The target was Actin-related protein 2/3 complex subunit 3.

Target sequence: MCGMGVLPIKTKYKGPAPRYTGPADQPDIIDEAISFFKANVLFRNYEVKGPADRVLIYLTLYISQAINQMVNQSKGGAQKNLFNLAIQNFAVPGDKNFALAGFVSNPANRAEADQIRQYLTQLRQETGDRLIEAVYAFGENEPSKWWMCFSKRKFLNKNL

Starting minibinder: SREELEERVYQWMRVMLKRLARVDKDFKESNFKFDPNASVDEDFERHMKFMYKRLGYDEFEMPN

All structures, and every verdict on whether a mutation helped or hurt binding, were computed rather than measured.

In the first trial, V23A, L55H and F60M left the design a far weaker predicted binder than the starting sequence, which remained the reference. The binder's Val23 and Leu55 had shared the target's Phe43, with Leu55 also touching Leu42, while binder Phe60 lay against target Cys149. The variant could not be placed reliably, so its contacts are unknown, but it probably lost too much hydrophobic cover at once.

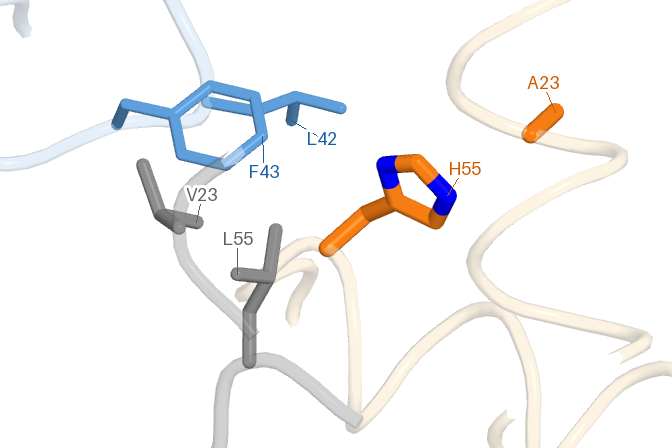
L55H and V23A overlaid on the earlier pose near target Leu42 and Phe43, with old side chains in gray, new ones in orange and target residues in blue. Throughout, dashed lines are the polar contacts of just the one model drawn; the text counts only contacts that most of the models share.

In terms of predicted binding, F44Y, Y52K and Y57F made the binder inferior to the reference. Phe44 had rested on the target's Trp146 and Cys149, and both tyrosines on its Leu42. No dependable pose emerged. Bringing a hydroxyl and a charge to these largely nonpolar contacts may have been costly, since polar groups give up water when buried.

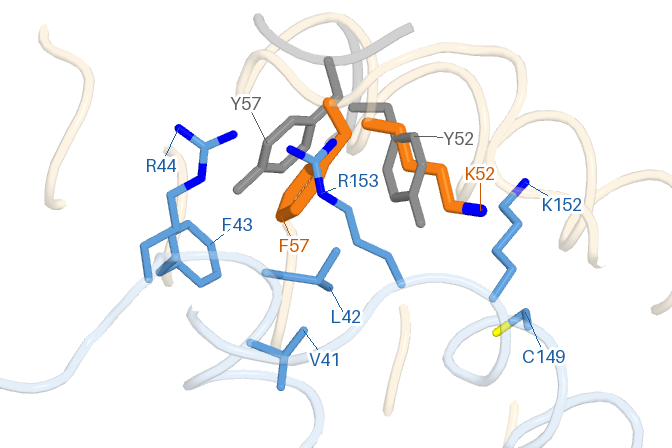
Y57F and Y52K, with target residues including Leu42, Arg44 and Arg153.

Modelled engagement of the target intensified with V9I, Y52L and Y57F, and this variant became the reference. In the binder's first helix, the larger Ile9 kept valine's contact with target Trp146 and also reached Phe138. Leu52 stayed on target Leu42. Phe57, lacking the hydroxyl, gave up a hydrogen bond to the Leu42 backbone and exchanged target Arg153 for Phe155. The new nonpolar contacts may have outweighed that bond, though no single mutation can be credited.

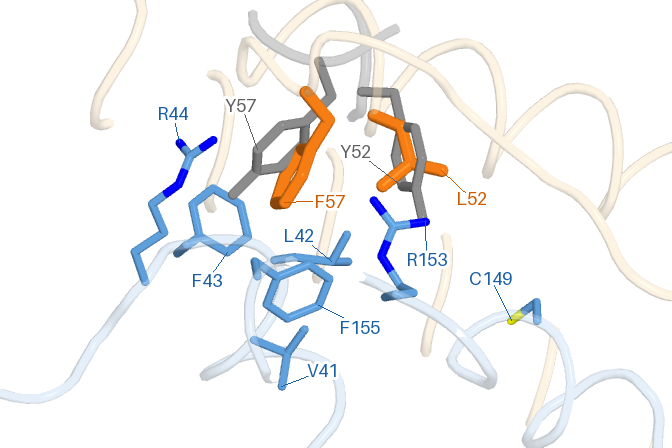
Y57F and Y52L among target Leu42, Arg44, Arg153 and Phe155.

As for S1G, L52Y and F57Y, the binder ended up binding worse in the prediction. Neither residue at position 1 held a steady contact. Tyr57 recovered the hydrogen bond to the target's Leu42 backbone but left its Phe155, and Tyr52 touched Leu42 as leucine had. Elsewhere, binder Trp12 and Leu20 came away from target Leu42 and Phe43, respectively. The restored bond apparently did not make up for the other changes.

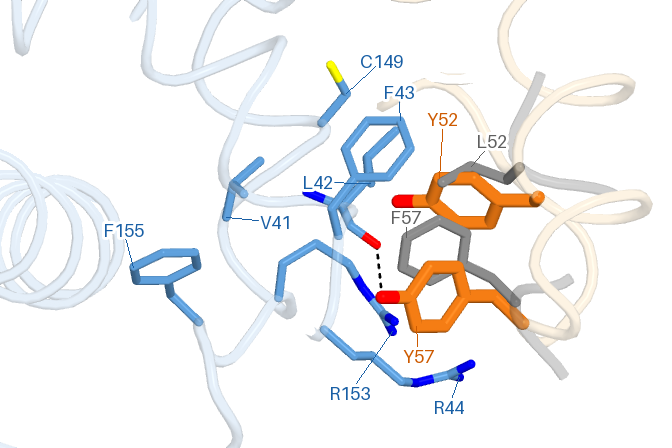
F57Y and L52Y beside target Leu42, Arg44 and Phe155.

Set against the reference, D41Y, L52M and L55D came out far weaker in computed binding. Asp41 had formed a salt bridge with the target's Lys145, which tyrosine cannot replace, and both leucines had touched target Leu42. With no trustworthy pose, I can only suspect the lost charge pair and the carboxylate introduced at position 55, next to the target's hydrophobic Leu42 and Phe43.

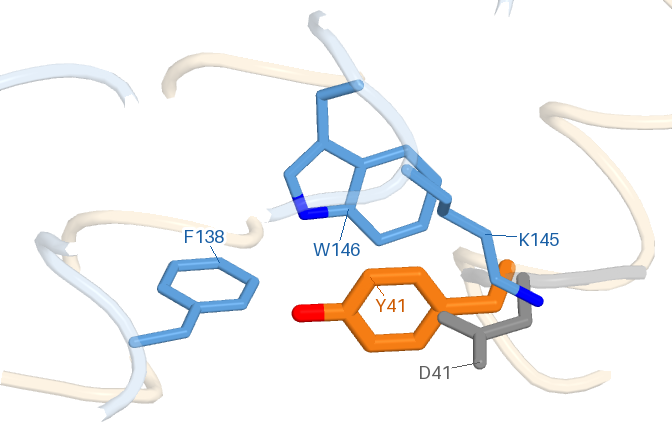
D41Y overlaid on the earlier pose, with target Phe138, Lys145 and Trp146.

The variant with L20F, L52F and L55N was predicted to bind the target worse. Both new rings found extra partners: Phe20 spread from target Phe43 to Ala39 and Leu42, and Phe52 added target Arg153 to its Leu42 contact. Asn55 kept the backbone hydrogen bond to target Arg44 but lost leucine's packing against Leu42 and Phe43. That loss seems the likeliest cost, as a small polar amide is a poor substitute for leucine on such a surface.

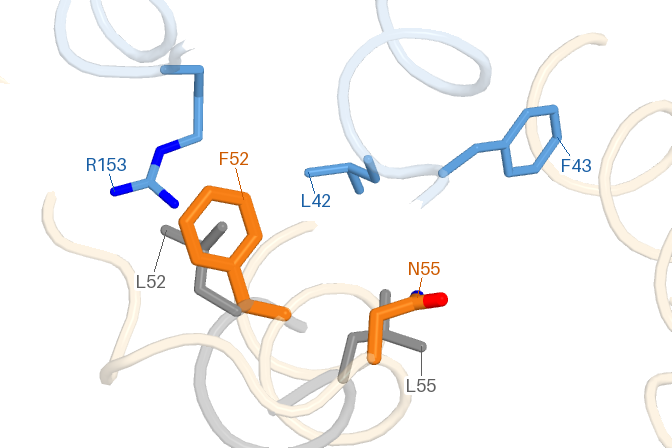
L55N and L52F against target Leu42, Phe43 and Arg153.

E6M, W12Y and L55I left the design a much weaker binder by prediction. Glu6 had only grazed target Phe138, whereas Trp12 had lain against the target's Lys38 and Leu42, and Leu55 across its Leu42 and Phe43. The variant's position was uncertain. Tyrosine offers less surface than tryptophan, and isoleucine branches closer to the backbone than leucine, so either could have spoiled the fit around Leu42.

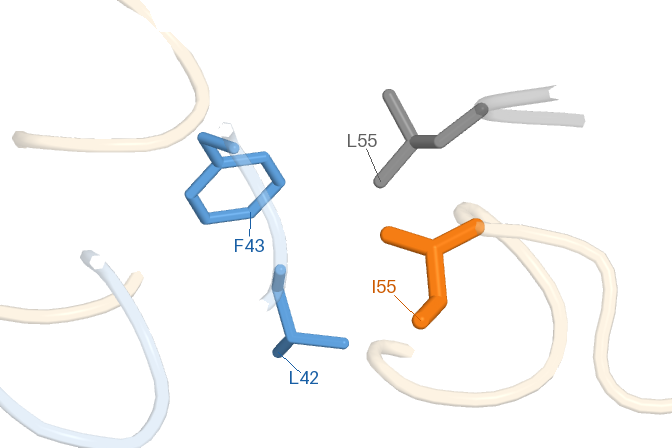
L55I next to target Leu42 and Phe43.

For binding the target, I9L, M16I and P63F were expected to make the binder far inferior to the reference. Each altered a different contact: Ile9 with target Phe138 and Trp146, Met16 with target Ala39, and Pro63 with target Met148 and Cys149. No reliable complex was available to show which mattered, although losing methionine's flexibility or proline's restraint on the loop could have contributed.

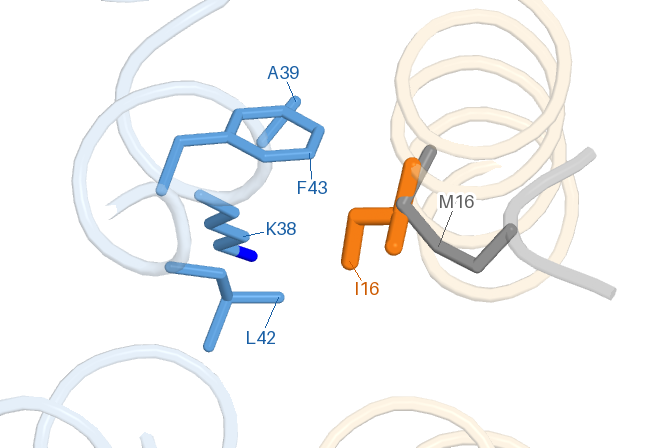
M16I with target Lys38, Ala39, Leu42 and Phe43.

Predicted engagement waned sharply with F44W, M48N and M51R. These positions line one face of the binder's second helix, where Phe44 had met target Trp146 and Cys149, Met48 target Cys149 and Phe150, and Met51 target Phe43. The variant had no well-defined placement. A bulkier ring, an amide and a charge together plausibly broke up this hydrophobic stripe.

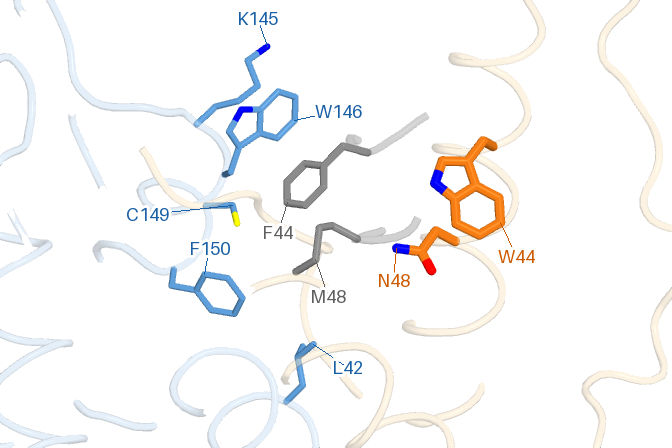
F44W and M48N overlaid on the earlier pose, near target Trp146, Cys149 and Phe150.

With L52Q, L55Q and P63M, the binder ended up with far worse computed binding. Both leucines had covered the target's Leu42, and the proline had sat against its Met148 and Cys149. The new contacts could not be established. Glutamine suits a helix well, so I would suspect the loss of nonpolar surface before any damage to the helix, without excluding the loop mutation.

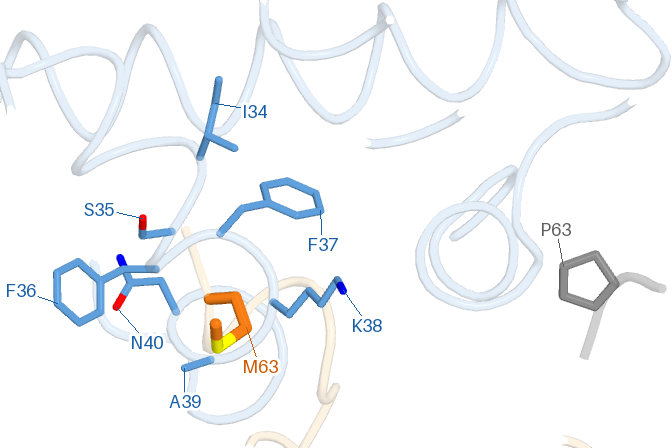
P63M overlaid on the earlier pose, with target residues Ile34 through Asn40.

Compared with the reference, R2K, L5A and F57Y gave far weaker modelled binding. Lys2 did not maintain arginine's contact with target Phe138, and the short Ala5 still touched Phe138 but no longer reached Ala137. Tyr57 again traded target Phe155 for the hydrogen bond to the Leu42 backbone. A looser hold at the start of the first helix is a reasonable explanation, though it was not tested separately.

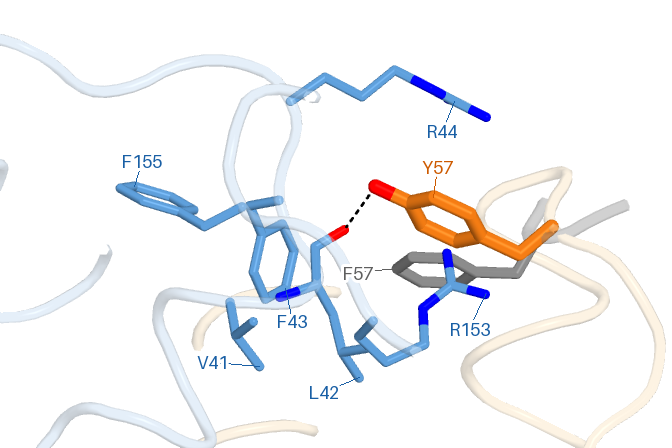
F57Y near target Leu42, Arg44 and Phe155.

The variant carrying I9M, L52F and F57Y was predicted to bind far better, and it became the reference. Met9 kept target Trp146 while releasing Phe138, and Phe52 stayed on target Leu42. Tyr57 left target Phe155 and now hydrogen-bonded to the backbone of Val41 as well as Leu42. Binder Asp41 also exchanged its salt bridge with target Lys145 for a hydrogen bond to Trp146. Since F57Y had already appeared in losing variants, any benefit probably depended on its company; perhaps Phe52 helped seat the tyrosine against the target's backbone.

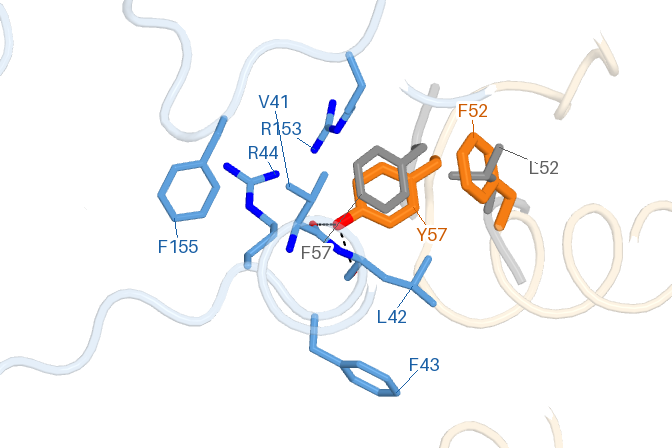
F57Y and L52F with target Val41, Leu42, Arg44 and Phe155.

D43N, E59D and M62F left the design a stronger predicted binder, and all were carried into the new reference. Position 43 had no lasting target contact before or after. Asp59, although shorter than glutamate, formed a new salt bridge with target Arg153, and Phe62 added target Cys149 to methionine's contact with Lys145. Binder Met48 and Phe52 also gained target Cys149 and Phe150, respectively, and Asn64 made a backbone hydrogen bond to target Lys145. Together these suggest a better-seated C-terminal loop.

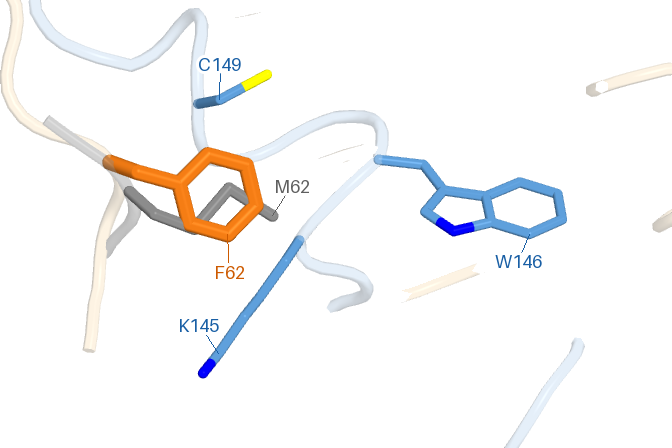
M62F beside target Lys145, Trp146 and Cys149.

In terms of expected binding, E6L, F44V and F62E made the binder far inferior to the reference. Leu6 picked up target Phe138, but Val44 kept only target Trp146, falling short of Cys149. Glu62 left the target's Lys145 and Cys149 and merely brushed its Ser151 and Lys152. The hydrogen bonds from binder Asp41 to Trp146 and from binder Tyr57 to Leu42 also disappeared. Removing both rings around Cys149 may have unsettled the wider interface.

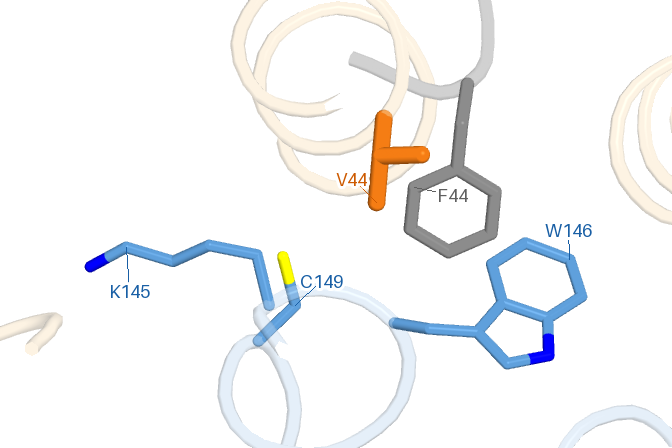
F44V facing target Lys145, Trp146 and Cys149.

Computed engagement fell steeply with R19F, D41S and M51V. Phe19 added target Ala39 to arginine's contact with Phe43, and Ser41 hydrogen-bonded to target Lys145 instead of Trp146. Val51 lost methionine's hold on target Phe43 and only skimmed Leu42. Binder Met48 and Phe62 both left target Cys149, and Tyr57 lost its bond to target Val41. Other contacts were gained, however, so the structure only partly explains so large a drop.

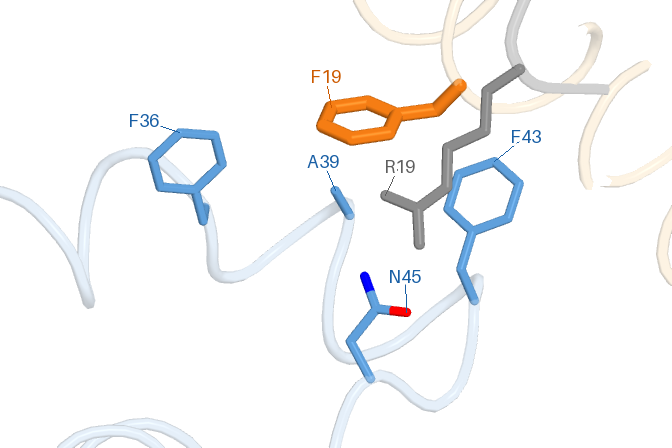
R19F among target Phe36, Ala39, Phe43 and Asn45.

As for R19F, M48E and Y57F, the binder was predicted to end up binding far worse. Arg19 had leaned on target Phe43, and Met48 had bridged the target's Leu42, Cys149 and Phe150, an unwelcoming place for a carboxylate. Phe57 could not supply tyrosine's hydrogen bonds to the target backbone. Both the charge and the missing hydroxyl are plausible causes, but there was no credible pose to check them against.

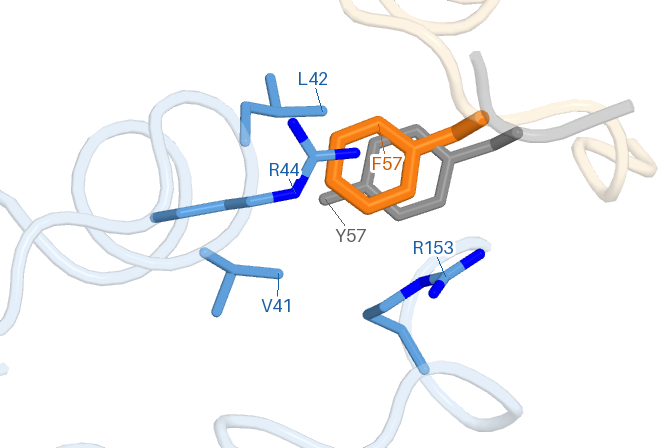
Y57F with target Val41, Leu42, Arg44 and Arg153.

Against the reference, M9N, F52Y and N64Q were far weaker in predicted binding. Asn9 still touched target Trp146, and Gln64 preserved the backbone hydrogen bond to target Lys145. Tyr52 retained target Leu42 but lost Phe150 and Arg153, while binder Met48 slipped off target Cys149. The added hydroxyl may have fitted poorly, and an amide is probably a poorer partner than methionine for the tryptophan ring.

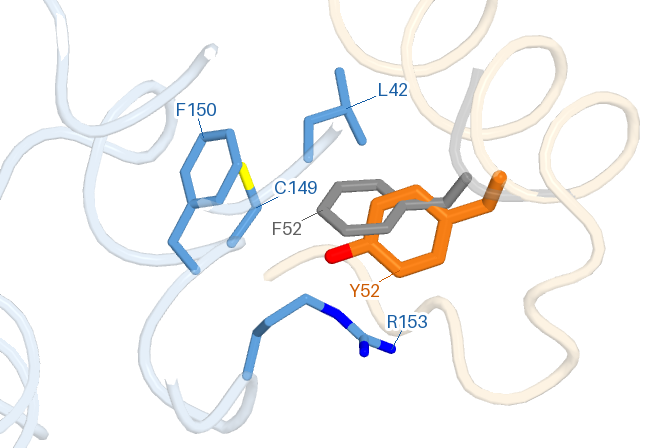
F52Y beside target Leu42, Cys149, Phe150 and Arg153.

The best design overall came from the trial of D43N, E59D and M62F. It differed from the start by V9M, D43N, Y52F, E59D and M62F, and was predicted to bind far better, with a confidently modelled interface.

Final sequence: SREELEERMYQWMRVMLKRLARVDKDFKESNFKFDPNASVDENFERHMKFMFKRLGYDDFEFPN

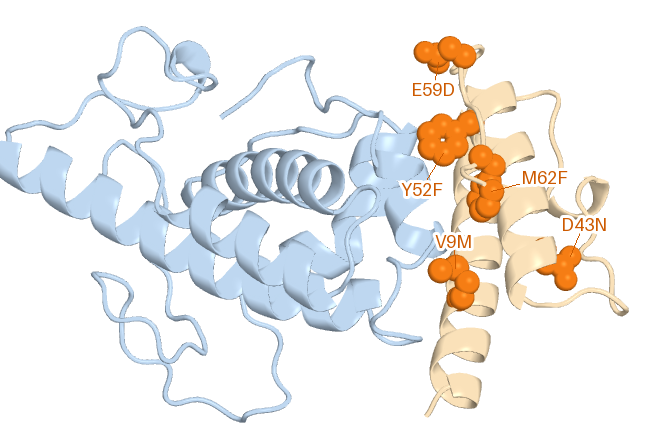
The whole final complex, with the target in pale blue, the binder in pale orange and side chains that differ from the start as orange spheres.

The predictions favored a binder that covered two hydrophobic areas of the target, one at Leu42 and Phe43 and the other at Trp146, Cys149 and Phe150. The binder's second helix spanned them with aromatic Phe44 and Phe52, flexible Met48 and Met51, and Leu55. Its first helix added nonpolar contacts from Met9 on target Trp146, Trp12 on target Leu42, and Leu20 and Val23 on target Phe43, while Arg2 and Leu5 held target Phe138. In the binder's C-terminal loop, the favored arrangement put Phe60, Phe62 and Pro63 around target Cys149.

The favored polar groups had definite partners: binder Asp59 with target Arg153, binder Asp41 with target Trp146, and binder Tyr57 with the backbone of target Val41 and Leu42. That tyrosine did best alongside Met9 and Phe52, and its hydrogen bonding alone did not guarantee a gain.

The predictions disfavored variants with polar or charged replacements at binder positions 48, 51, 52 and 55, or with a smaller, larger or hydroxylated side chain at 44. Every variant that replaced Leu55 fared worse, even the one with isoleucine. Because the mutations always came in groups, these preferences are inferences, but they point to keeping the hydrophobic face continuous and closely fitted, with hydrogen bonds and charge pairs at its edges.